# Side-chain replacements in a minibinder for a hemerythrin-like protein

The starting design was a helical minibinder of 72 residues, modelled against the helices of a hemerythrin-like domain-containing protein from Acidobacteriota. All structures and binding effects described here were computed, and none was measured.

Target sequence: MTHLSTIHEQLENDHRELDVLVDETMAAIEAGDAVETFAKLDFFWARLGIHIRAEHLRLFPVVREVAKKTPELENIPEILGVLREDHDYFMTELARAIKAMRLVFTFGNEAETFANVRGLLQGVVERLKVHNDIEESQIYTLTGPDFLEPAAAEALLSSVRAELDRYPNRFRDTAT

Starting binder sequence: DLRAEAQALLDEANALAAQIPPDDDDDDFDKWFFNQRIGGVKYEIKGMNDEGLKVMIEYIKNVISNLKRLLQ

The binder's second helix laid F29, W32 and F33 across a surface formed by target W45, A46, G49 and M91, flanked by salt bridges from binder D30 to target R53 and from binder R37 to target D42. The third helix met target R102, while the fourth covered target V35, F38 and F105 and reached toward Y167. Each variant was compared with its parent, the most favorable design up to that point.

## 1. D30→L + V41→I

With D30→L + V41→I introduced, the predicted affinity of the binder for the target held steady. In the second helix, L30 gave up the salt bridge to target R53 but still lay against that residue, and in the third, I41 touched target R102 as valine had. Nonpolar contact with the arginine's long side chain may have compensated for the lost charge pair. The parent was retained.

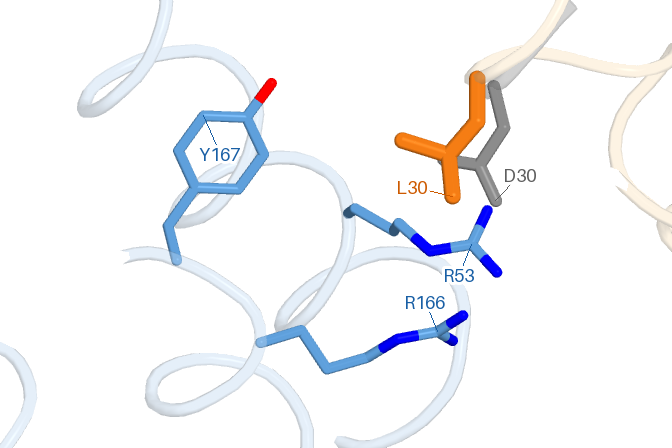
D30→L beside target R53, R166 and Y167, with the old side chain in gray, the new one in orange and target residues in blue. The close-ups each come from a single predicted structure, whose polar contacts are dashed; the description keeps to bonds found in a majority of the models.

## 2. G39→F + S65→P

Bearing G39→F + S65→P, the binder was predicted to bind much less strongly. Loop residue G39 had made a backbone hydrogen bond to target R102, whereas F39 found no lasting contact. Position 65 engaged the target in neither form. The binder moved on the target, and its D26 lost target H56. Removing a flexible glycine and placing proline inside the fourth helix could each have strained the backbone, and neither was kept.

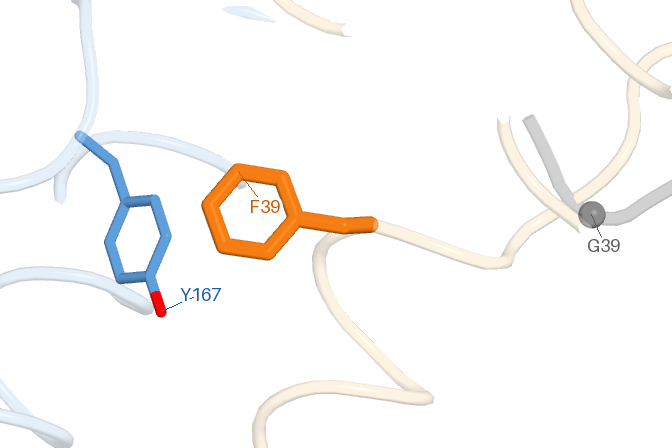
G39→F with target Y167, the old binder superimposed on the new pose.

## 3. D25→P + E44→K

D25→P + E44→K appeared, in the model, to make the binder far less potent at binding. E44, in the third helix, had formed a salt bridge with target R102 and a backbone hydrogen bond with target T106, but K44 touched only target L103. In the loop, position 25 lost a marginal contact with target L57. A positive charge near R102 was a plausible cause, although the proline may have contributed. The pair was discarded.

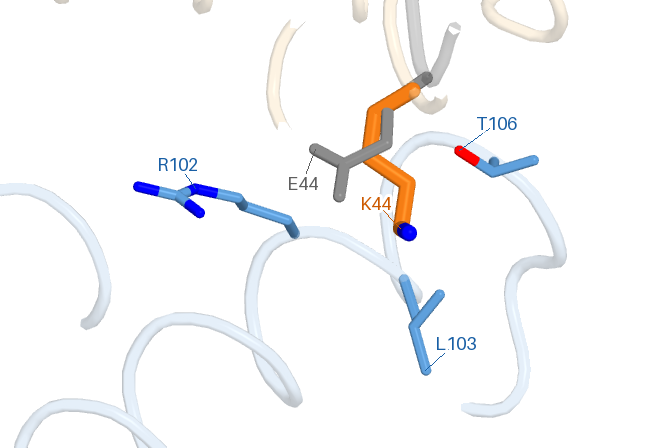
E44→K with target R102, L103 and T106.

## 4. Q36→E

With Q36→E in the second helix, computed affinity stayed about level. Glutamate remained against target W45 and gained a salt bridge to target K99, but lost the contact with target A95 and the backbone hydrogen bond to target R102. Gains and losses seemed to cancel, and Q36 stayed.

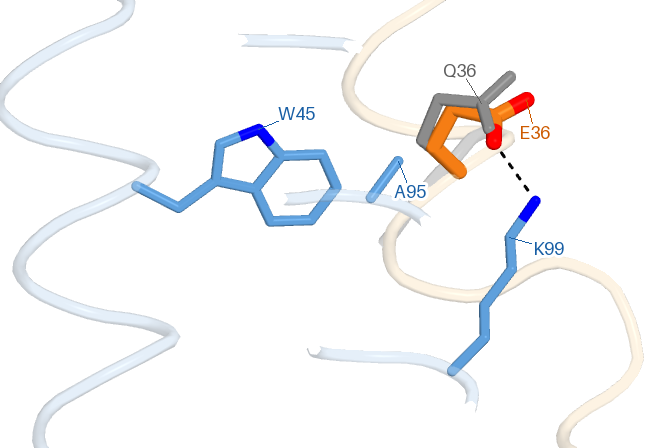
Q36→E with target W45, A95 and K99.

## 5. D30→G + Y59→M

The binder carrying D30→G + Y59→M was predicted to bind far more weakly. G30 lost the salt bridge and scarcely reached target R53. In the fourth helix, Y59 had rested against target F38 and D42, whereas methionine only grazed D42. Both sites thus lost side-chain contact, and glycine may also have loosened the second helix. Their effects could not be separated, and the parent stood.

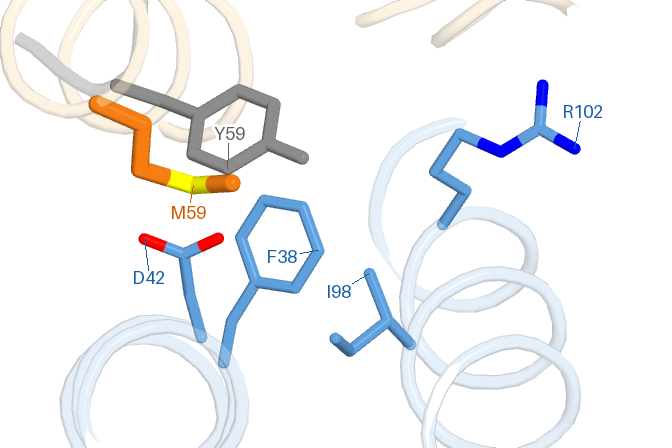
Y59→M with target F38, D42, I98 and R102.

## 6. V55→P

V55→P rendered the binder more potent in the prediction. Valine, in the fourth helix, had touched target V35, F38 and F105, and proline kept V35 and F105. Nearby, binder M56 gained target F105 and binder Y59 gained target R102. Proline is often tolerated near the start of a helix, and here its compact ring may have let the neighbors settle closer. This variant became the parent.

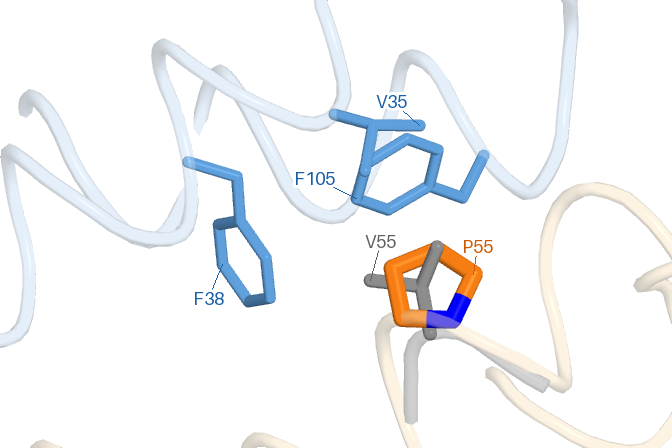
V55→P with target V35, F38 and F105.

## 7. D30→Q

With D30→Q introduced, predicted affinity fell. In this parent, D30 formed salt bridges with target R53 and R166. Glutamine made neither and only brushed R53. Since leucine had been tolerated in an earlier pair, the position seemed to need a firm hold on R53, through either charge or nonpolar contact. D30 was retained.

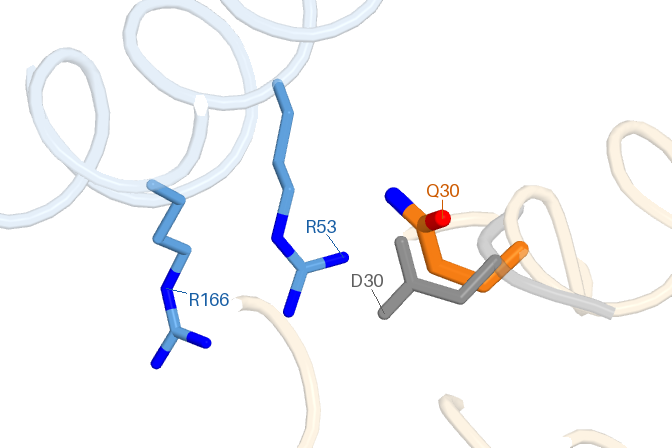
D30→Q with target R53 and R166.

## 8. Y59→F

Bearing Y59→F, the binder was expected to bind less strongly. Phenylalanine preserved the contacts with target F38 and D42 but not those with I98 and R102, and binder Q36 lost its backbone hydrogen bond to target R102. The hydroxyl apparently supplied useful reach in this partly polar site, so tyrosine was kept.

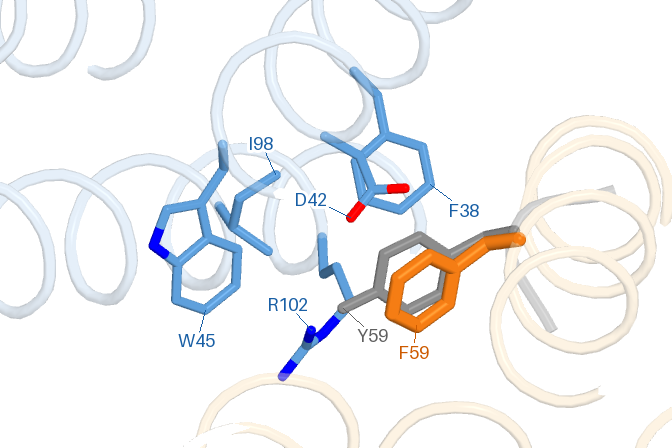
Y59→F with target F38, D42, W45, I98 and R102.

## 9. F33→P

F33→P left the binder far less potent in the model. The phenyl ring had spanned target W45, A46 and M91, whereas proline reached only W45. Binder Q36, a turn further along the second helix, lost its hydrogen bonds to target K99 and R102. Proline probably both uncovered the hydrophobic surface and distorted the helix, and it was not adopted.

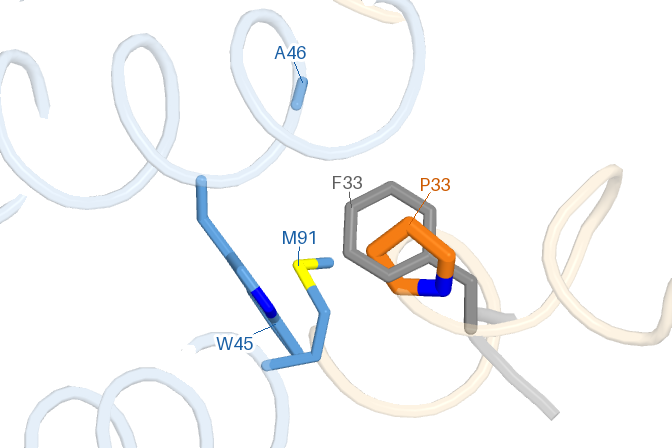
F33→P with target W45, A46 and M91.

## 10. F33→Y

With F33→Y introduced, predicted affinity rose. Tyrosine maintained the contacts with target W45, A46 and M91, while the adjacent binder F34 gained target Y167 and binder L70 slipped from target R166. These changes did not fully explain the gain, though the hydroxyl may have suited the polar edge of the site. Y33 joined P55 in the new parent.

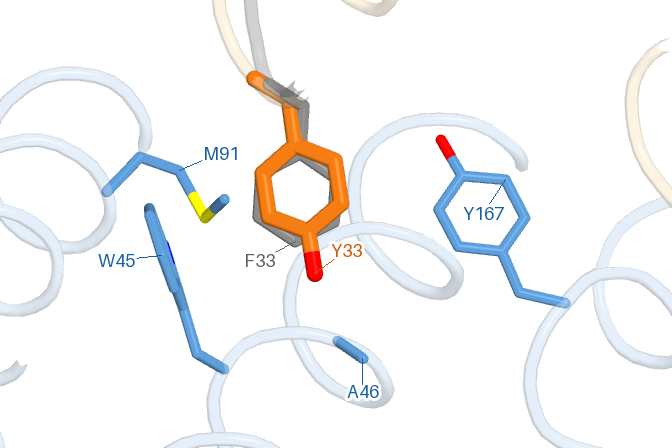
F33→Y with target W45, A46, M91 and Y167.

## 11. N66→I

Carrying N66→I, the binder was predicted to bind with essentially unchanged strength. Isoleucine, in the fourth helix, lay against target Y167 just as asparagine had. Binder N62 gained a hydrogen bond to target D42, while binder F34 lost target Y167. Added hydrophobicity brought no evident benefit, and the parent remained.

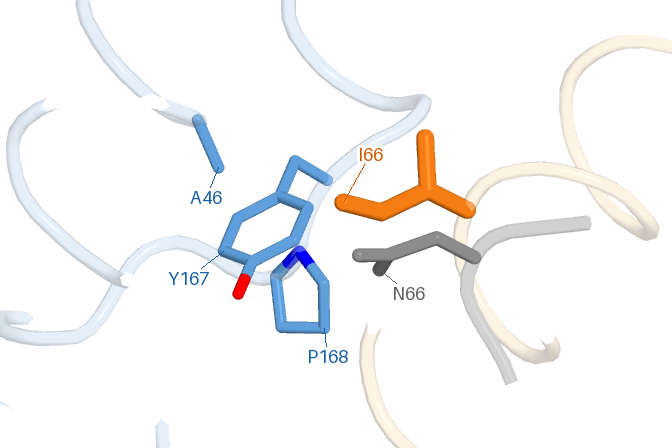
N66→I with target A46, Y167 and P168.

## 12. N66→W

N66→W left the binder about as potent as the parent in the model. The larger ring again met only target Y167. Binder Y33 gained a hydrogen bond to the backbone of target A46, but binder D26 lost target H56. Position 66, which faced a target loop, seemed indifferent to side-chain size, and asparagine stayed.

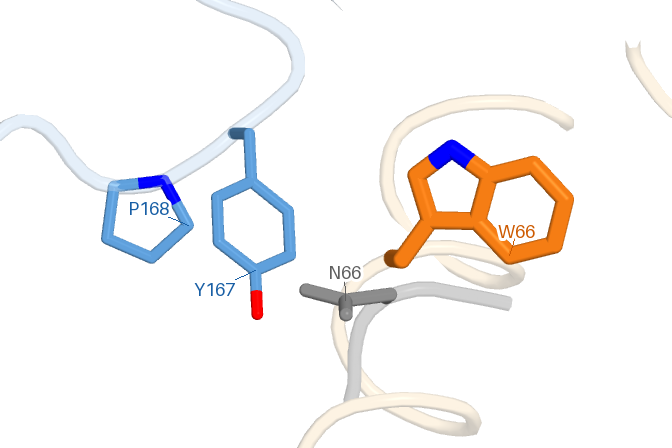
N66→W with target Y167 and P168.

## 13. Y33→M

With Y33→M introduced, computed affinity declined. Methionine still reached target W45, A46 and M91, although binder D26 lost its hold on target H56 and R84. A flexible chain may have seated the second helix less well than a flat, rigid ring, consistent with the preference for tyrosine and phenylalanine here. Y33 was retained.

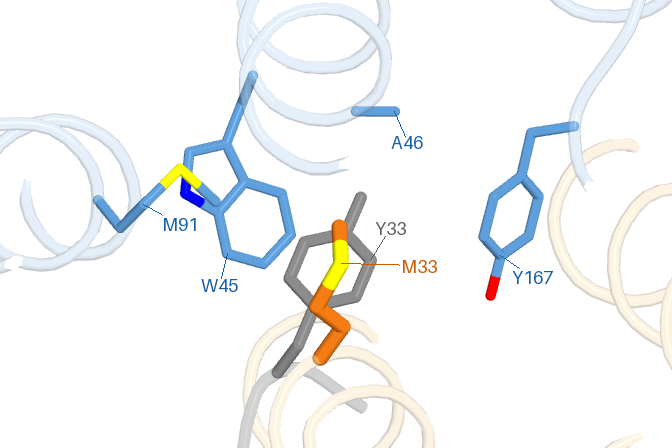
Y33→M with target W45, A46, M91 and Y167.

## 14. R37→S + L70→E

Bearing R37→S + L70→E, the binder was predicted to bind much less strongly. In the second helix, serine kept the backbone hydrogen bond to target R102 but lost arginine's salt bridge to target D42 and its contact with target W45. In the fourth, E70 formed a salt bridge with target R166 in place of a backbone hydrogen bond. This peripheral charge pair probably could not offset the central losses, though neither replacement was tested alone. Both were dropped.

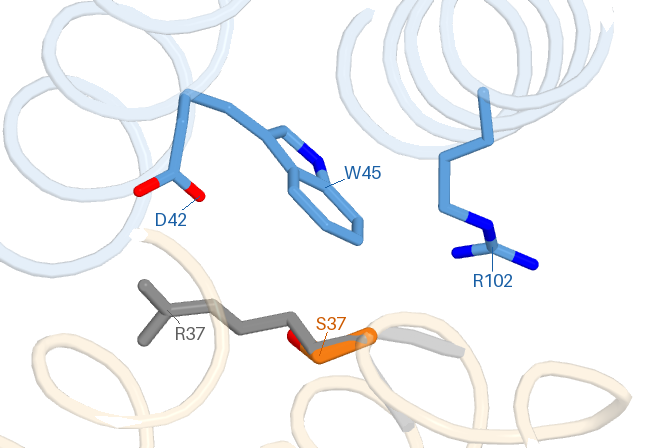
R37→S with target D42, W45 and R102.

## 15. D26→N + E58→Q

D26→N + E58→Q made the binder more potent in the prediction. In the loop, N26 kept the hydrogen bond to target H56, gave up the salt bridge to target R84 and added contact with target L57. Binder F29 also gained target I52. Position 58, in the fourth helix, had no persistent partner before or after. A neutral amide may have sat more easily beside leucine, but both replacements removed negative charge and neither could be credited alone. They were carried forward together.

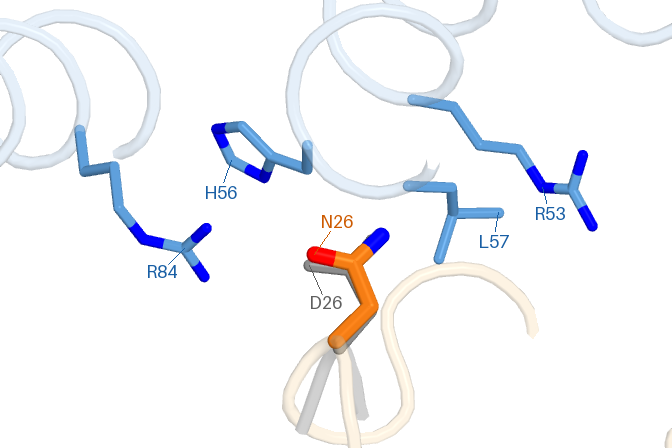
D26→N with target R53, H56, L57 and R84.

## 16. F29→M + E44→A

With F29→M + E44→A introduced, predicted affinity fell sharply. F29 had lain across target G49, I52, R53 and M91, whereas methionine held none of them. A44 lost the salt bridge to target R102 and the backbone hydrogen bond to target T106, meeting target F38 and F105 instead as the binder changed position. Either loss could have dislodged it, and the parent was kept.

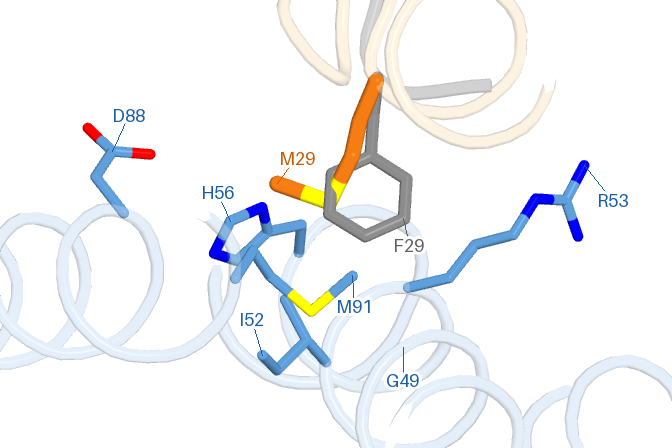
F29→M with target G49, I52, R53, H56, D88 and M91.

## The final design and the preferences of the target

The best design came from variant 15 and carried D26→N + F33→Y + V55→P + E58→Q. Its interface was modelled with confidence, and it was predicted to bind far more strongly than the starting design.

Final binder sequence: DLRAEAQALLDEANALAAQIPPDDDNDDFDKWYFNQRIGGVKYEIKGMNDEGLKPMIQYIKNVISNLKRLLQ

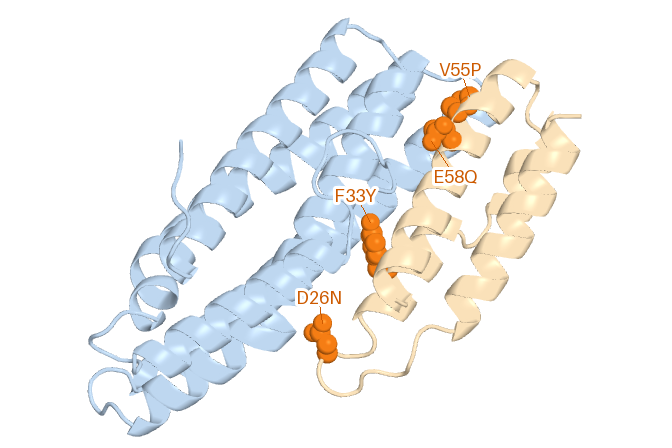
The final complex, with the target in pale blue, the binder in pale orange and the side chains that differ from the start as orange spheres.

The predictions favored aromatic residues on the binder's second helix, over the surface around target W45 and M91. Tyrosine did best at position 33, where it also hydrogen-bonded to the backbone of target A46 in the final model, and phenylalanine appeared to suit position 29. On the fourth helix, they favored proline at 55 against target V35 and F105, and tyrosine at 59 between target F38 and R102.

Around these contacts, the favored designs paired binder R37 with target D42, binder E44 with target R102 and binder D30 with target R53, and kept glycine at 39. The evidence for positions 29, 37, 39 and 44 came only from paired replacements, as did the preference for neutral amides at 26 and 58. Binder positions 36 and 66 tolerated the changes tried, and a new salt bridge did not by itself ensure a predicted gain. The predictions argued against proline in the middle of a helix, methionine in place of the interface rings, and side chains at position 30 that let go of target R53.